# Mutating a minibinder against lipoate–protein ligase

The target was lipoate–protein ligase from Nitrososphaerota, possibly a single domain of it.

Target sequence: MKNLANIFKAKKLIKISMSYDNKKNVIGSIKITGDFFIHPEETLETLEDNLANTKLERNEISKKVEESLKNSEAFGFDVNSMTDAIMGCLKNE

Starting binder sequence: PRRRRFLRDIREDLEELRETTTDAAIRAVIDILLQMIEELEQADDEEDEDLMDAITDIFYAIMTQ

All structures were computer-generated, and all effects on binding were predicted from them rather than measured.

## Trial 1: R2F+F59E

In the starting binder, the first baseline, Arg2 in helix 1 lay against target Phe37, and Phe59 in helix 3 against target Ile7 and Lys15. Were the binder to take on R2F+F59E, the predicted result would be a large loss of binding. No reliable pose emerged, and the pair was discarded. Placing a charge beside target Ile7 may have been costly, but neither mutation was tested alone.

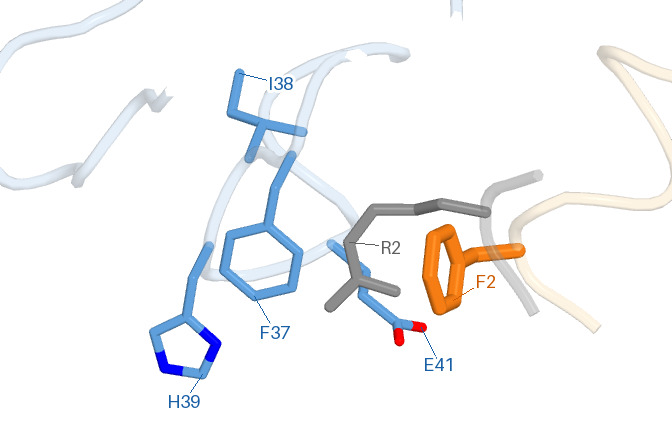
R2F near target Phe37, Ile38, His39 and Glu41, with the old side chain gray, the new one orange and target residues blue. In every panel, a dashed line is a polar contact in that particular model; the discussion ignores those that don't recur across predictions.

## Trial 2: T56N

Binder Thr56, in helix 3, touched target Leu13 and hydrogen-bonded to target Asp35. Applied to the baseline, T56N disfavored predicted binding and was dropped. Asn56 kept both interactions and also packed against Asp35, while binder Asp9 lost its packing on target Lys31. The more polar amide may have been a poorer neighbor for the leucine.

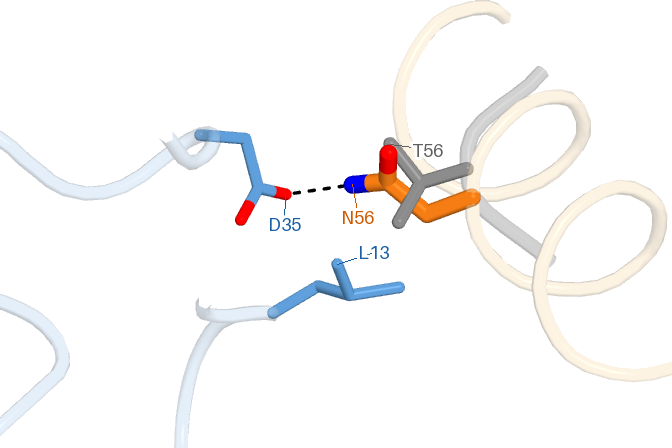
T56N beside target Leu13 and Asp35.

## Trial 3: F6N

Binder Phe6, in helix 1, covered target Leu13, Thr33, Gly34 and Asp35. The modeled complex suggested that F6N greatly loosened binding, so Phe6 stayed. Asn6 only grazed Thr33, and despite some new packing by helix 3, binder Arg5 and Ile10 lost contacts. A small polar group probably could not replace a ring lying over the surface that glycine leaves open.

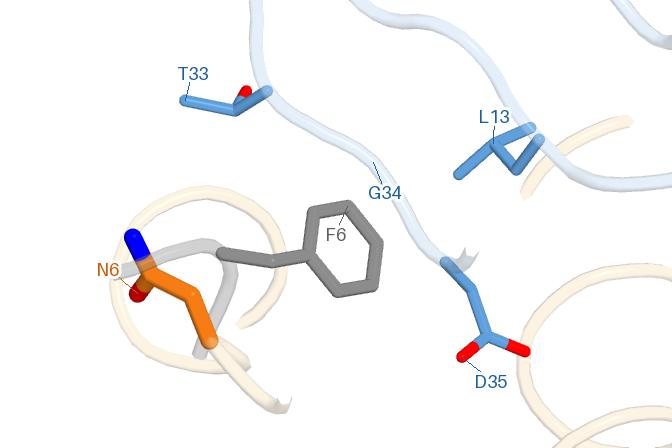
F6N with target Leu13, Thr33, Gly34 and Asp35.

## Trial 4: D9S+F59Y

Binder Asp9, in helix 1, formed salt bridges with target Lys15 and Lys31, while binder Phe59 touched target Ile7 and Lys15. D9S+F59Y seemed to leave predicted affinity intact, and the baseline stood. Ser9 hydrogen-bonded to Lys15, and Tyr59 added packing against target Leu13. These gains may have offset the missing salt bridges.

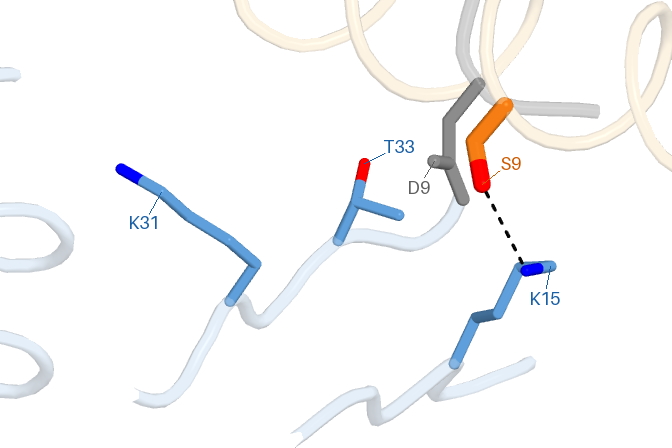
D9S near target Lys15, Lys31 and Thr33.

## Trial 5: I10E+E49D

Binder Ile10, in helix 1, rested on target Lys15, and binder Glu49, in helix 3, brushed target Lys12. Predicted affinity with I10E+E49D was severely compromised, and neither mutation was kept. The binder could not be placed with confidence, so contacts offered no explanation. Partly burying a carboxylate at position 10 was a plausible but untested cause.

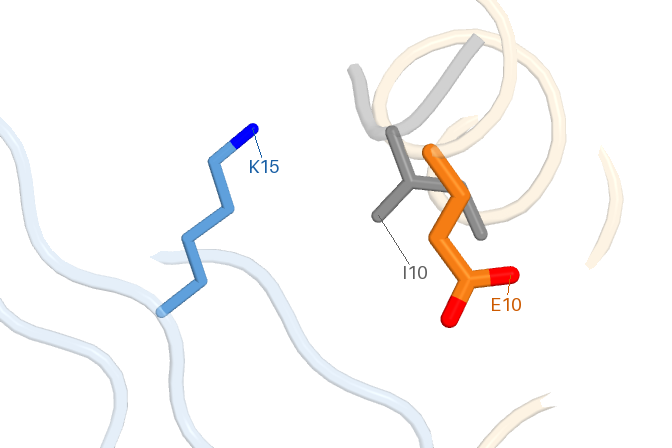
I10E beside target Lys15.

## Trial 6: D9E+T56K

Binder Asp9 paired with target Lys15 and Lys31, and binder Thr56 met target Leu13 and Asp35. With D9E+T56K, the binder was predicted to grip the target far worse, and the pair was rejected. Glu9 kept both salt bridges. Lys56 formed one with Asp35, but left Leu13 and approached target Lys12, which lost its bridge to binder Asp53. Repulsion between the lysines may have contributed, as may the longer acid at position 9.

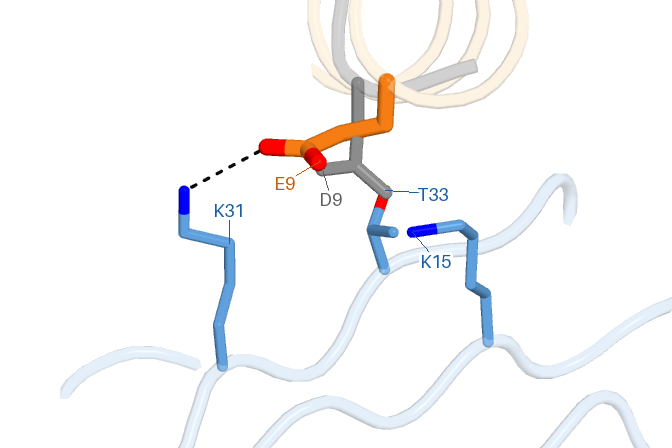
D9E with target Lys15, Lys31 and Thr33.

## Trial 7: F6H+Y60I

Binder Phe6 lay over the patch around target Gly34, and binder Tyr60, in helix 3, over target Ile7, Lys9 and Leu13. Were the binder to adopt F6H+Y60I, a large loss of binding would be expected. No dependable complex was obtained, and both original residues stayed. Giving up two broad packing surfaces together was probably too much, though each one's share was unknown.

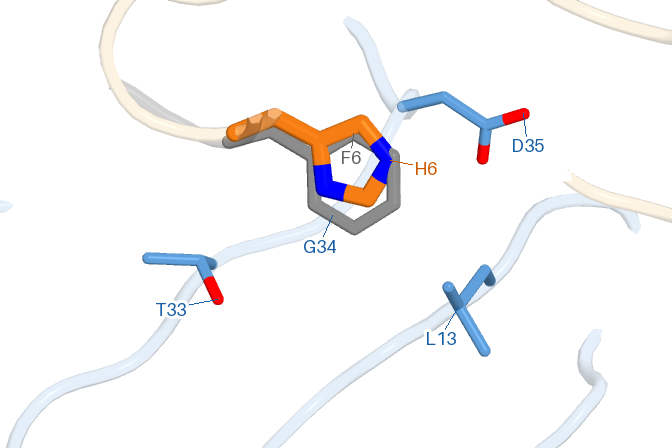
F6H near target Leu13, Thr33, Gly34 and Asp35.

## Trial 8: R2L

Binder Arg2 packed against target Phe37. Applied to the baseline, R2L favored predicted binding and was carried forward. Leu2 settled against target Phe36 instead, and binder Arg5 gained a hydrogen bond to the backbone of target Ile32. A compact nonpolar side chain probably suited this hydrophobic spot because, unlike arginine, it has no charge to pull out of water.

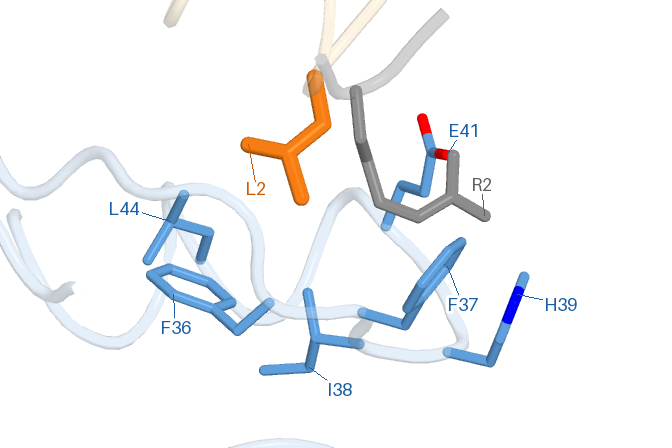
R2L among target Phe36, Phe37, Ile38, His39, Glu41 and Leu44.

## Trial 9: F6L

In the new baseline, binder Phe6 still covered target Leu13, Thr33, Gly34 and Asp35. The modeled complex suggested that F6L loosened binding, and it was set aside. Leu6 held Gly34 and Asp35 and reached target Lys15, but lost Leu13 and Thr33, while binder Asp9 lost both salt bridges. Hydrophobicity alone was apparently insufficient, and the ring's size and flat shape probably mattered.

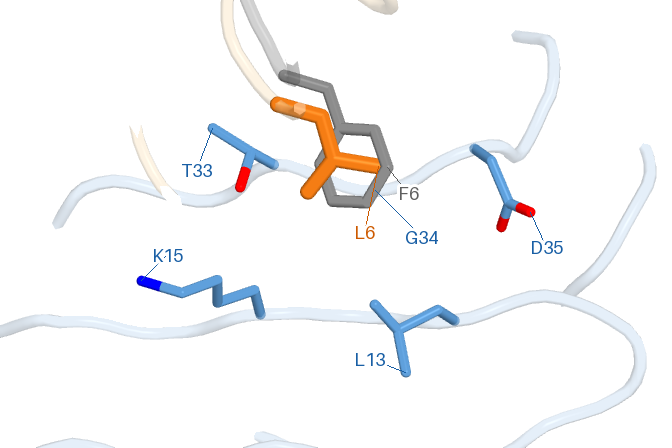
F6L with target Leu13, Lys15, Thr33, Gly34 and Asp35.

## Trial 10: D9E+D53W

Binder Asp9 bridged target Lys15 and Lys31, while binder Asp53, in helix 3, paired with target Lys12 close to the like charge of target Asp35. D9E+D53W seemed to diminish computed affinity and was not retained. Glu9 preserved its bridges, but Trp53 only skimmed target Lys11 and Lys12. Binder Ile10 and Phe59 both came away from Lys15. Ile10 had also done so in trial 6, hinting that glutamate disturbed nearby packing, although D9E was never isolated.

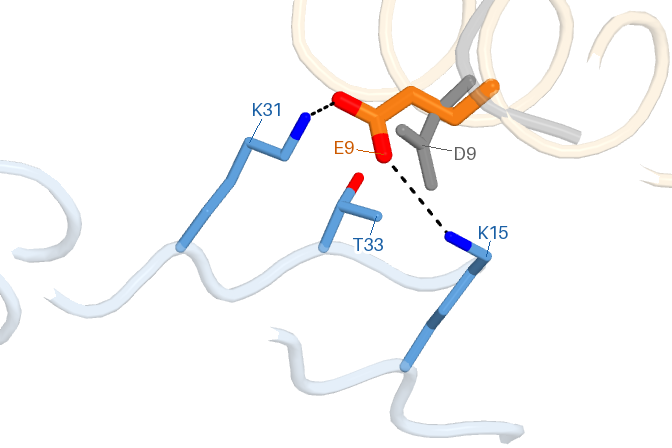
D9E beside target Lys15, Lys31 and Thr33.

## Trial 11: R3W+D53Y

Binder Arg3, in helix 1, grazed target Phe37, and binder Asp53 paired with target Lys12. Predicted affinity with R3W+D53Y was essentially unaltered, so the baseline remained. Neither new ring held a lasting contact, although binder Leu2 gained contacts with target Glu41 and Leu44. The Asp53 salt bridge appeared dispensable here, perhaps because removing the acid also relieved repulsion from target Asp35.

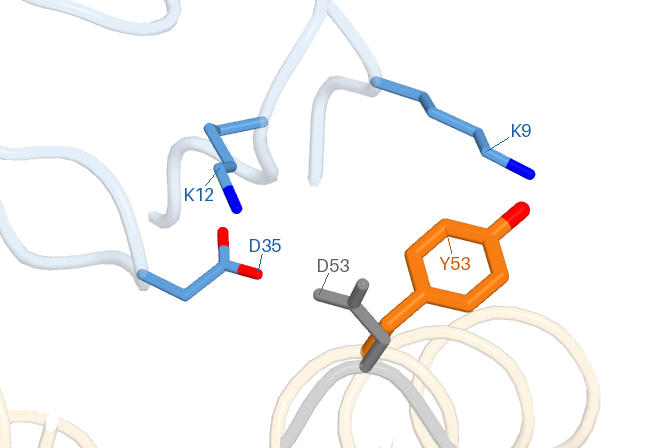
D53Y near target Lys9, Lys12 and Asp35.

## Trial 12: D13N

Binder Asp13, in helix 1, formed a salt bridge with target Lys15. With D13N, the binder was expected to grip the target worse, and aspartate stayed. Asn13 scarcely reached the lysine. Because asparagine is nearly the same size but neutral, the result pointed to charge as the useful property.

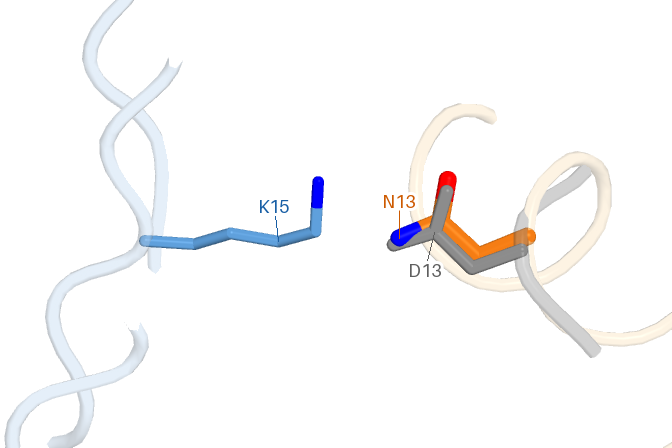
D13N beside target Lys15.

## Trial 13: L2Y

Binder Leu2 rested on target Phe36. Were the binder to take on L2Y, the computed result would be a large loss of binding. Tyr2 packed against target Ile38, Glu41 and Leu44 and hydrogen-bonded to the Glu41 backbone, contacts that did not by themselves explain the loss. The bulky ring may have forced an awkward fit at the start of helix 1. Leucine was retained.

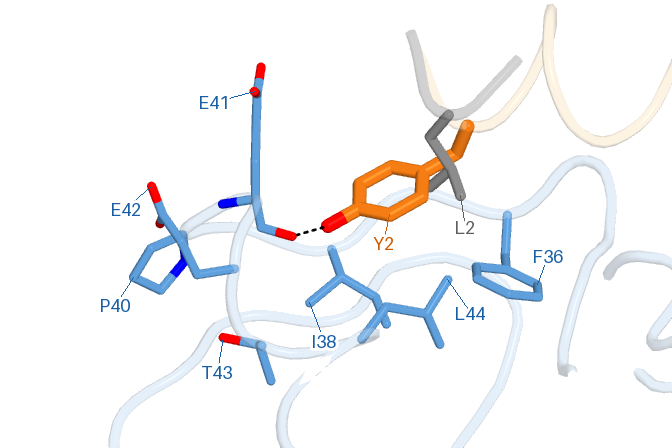
L2Y among target Phe36, Ile38, Pro40, Glu41 and Leu44.

## Trial 14: E38D+A43E

Binder Glu38 and Ala43, in helix 2, had no persistent contact with the target. Applied to the baseline, E38D+A43E was roughly neutral for predicted binding and was not adopted. The replacements also stayed clear of the target, which probably explained their small effect.

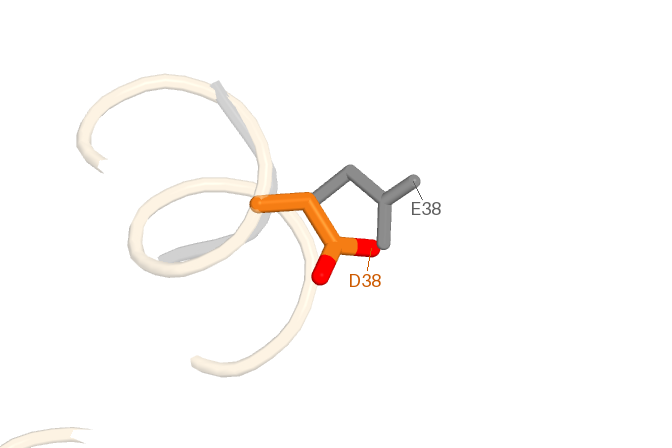
E38D, with no target residue close enough to draw.

## Trial 15: P1S+T56S

Binder Pro1, in the terminal loop, brushed target Glu41, while binder Thr56 packed against target Leu13 and Asp35 and hydrogen-bonded to the latter. The modeled complex suggested that P1S+T56S tightened binding, and both mutations joined R2L in the baseline. Ser1 still only brushed Glu41, and Ser56 kept the Leu13 contact and the hydrogen bond. Binder Leu2 shifted from target Phe36 to target Glu41 and Leu44, although binder Arg3 neared the like charge of target Lys12. A more flexible terminus or an easier fit at position 56 could have helped, but the trial did not separate them.

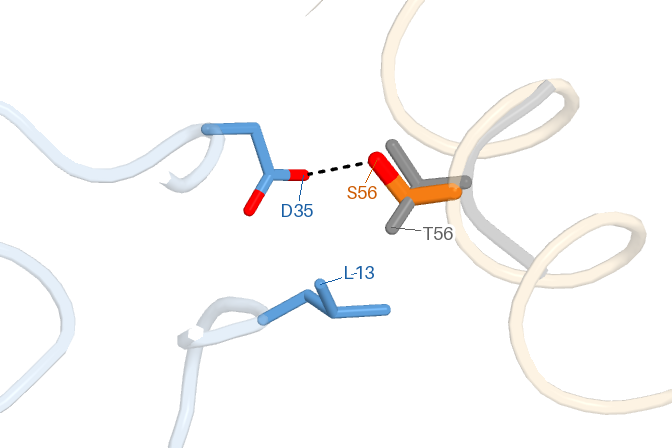
T56S beside target Leu13 and Asp35.

## Trial 16: Q42A+A43Q

Binder Gln42 and Ala43 lay in helix 2, outside the interface. Q42A+A43Q seemed to leave predicted affinity intact and was not carried forward. Neither new residue engaged the target, and binder Asp9 lost its packing against target Lys15 at little apparent cost.

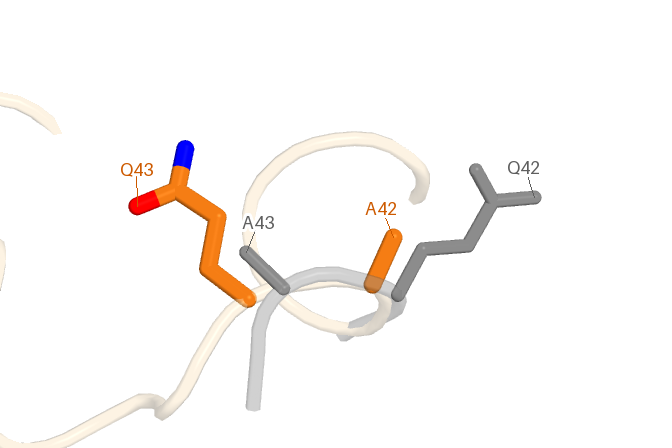
Q42A+A43Q, with no target residue near enough to show.

## Trial 17: D23S+E41L

Neither Asp23, in a binder loop, nor the binder's own Glu41, in helix 2, consistently touched the target. Computed affinity with D23S+E41L was about unchanged, and the baseline stood. Ser23 and Leu41 found no partners either, suggesting that the removed charges contributed little.

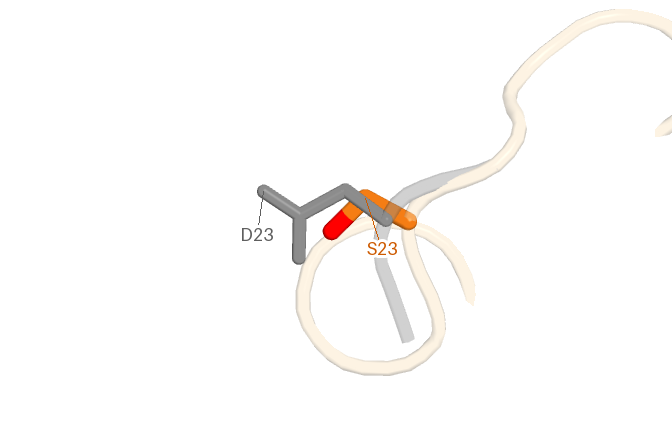
D23S, with no target residue within drawing range.

## Trial 18: I32E

Binder Ile32, in helix 2, had no regular partner on the target. With I32E, the binder was predicted to grip about the same, and isoleucine stayed. Glu32 likewise remained outside the interface, the likely reason that so different a side chain was tolerated.

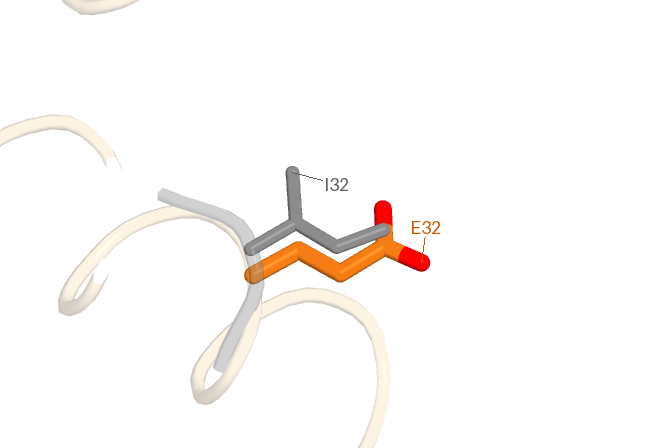
I32E, with no target residue close enough to appear.

## Trial 19: R5Q+M52F

Binder Arg5, in helix 1, hydrogen-bonded to the backbone of target Ile32, packed against target Thr33 and formed a salt bridge with target Glu48. Binder Met52, in helix 3, touched target Asp35. Were the binder to acquire R5Q+M52F, a loss of binding would be expected, and the pair was dropped. Gln5 kept none of arginine's contacts, whereas Phe52 still met Asp35, and binder Ile10 lost target Lys15. Removing arginine was the likelier cause, though M52F could not be excluded.

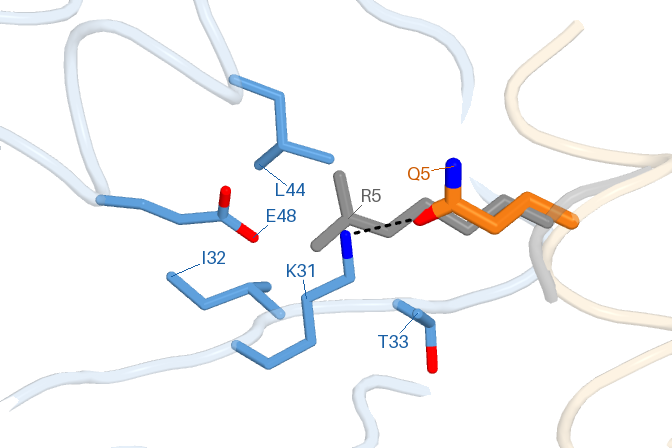
R5Q near target Lys31, Ile32, Thr33, Leu44 and Glu48.

## The resulting design: P1S+R2L+T56S

The best design carried P1S+R2L+T56S. It was predicted to bind far better than the starting binder, with a confidently modeled interface.

Final binder sequence: SLRRRFLRDIREDLEELRETTTDAAIRAVIDILLQMIEELEQADDEEDEDLMDAISDIFYAIMTQ

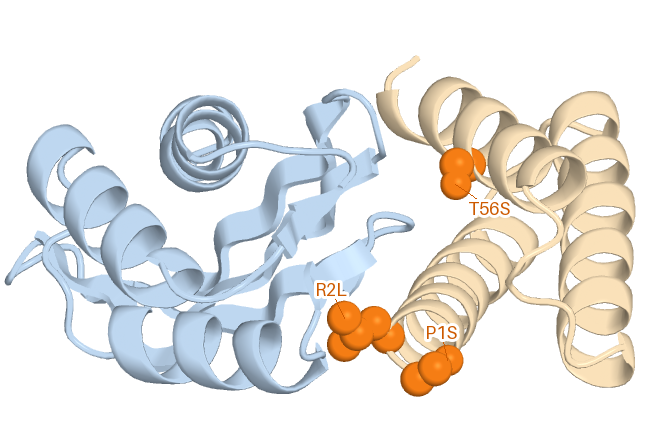
The whole final complex, with the target pale blue, the binder pale orange and the side chains changed by P1S+R2L+T56S as orange spheres.

The predictions favored a binder that presented hydrophobic side chains, bordered by complementary charges, on helices 1 and 3. On helix 1, they preferred leucine to arginine or tyrosine at position 2, and a phenylalanine ring at position 6 over target Leu13 and Gly34. Target Lys15 was best served by an acid at binder position 13. Binder Asp9 and Ile10 also met that lysine, and binder Arg5 reached target Glu48, but these three were tested only in paired mutations, one of which tolerated Ser9.

On helix 3, the favored designs kept aromatic residues at positions 59 and 60 against target Ile7, and a small hydroxyl side chain at position 56 for target Asp35. Serine there was favored together with serine at position 1. The sampled positions in helix 2 made little difference.

The predictions argued against shrinking binder Phe6, neutralizing Asp13, or placing tyrosine at position 2 or asparagine at 56. Less directly, they warned against removing binder Arg5, putting acids at the hydrophobic positions 10 and 59, or introducing lysine at 56 beside target Lys12.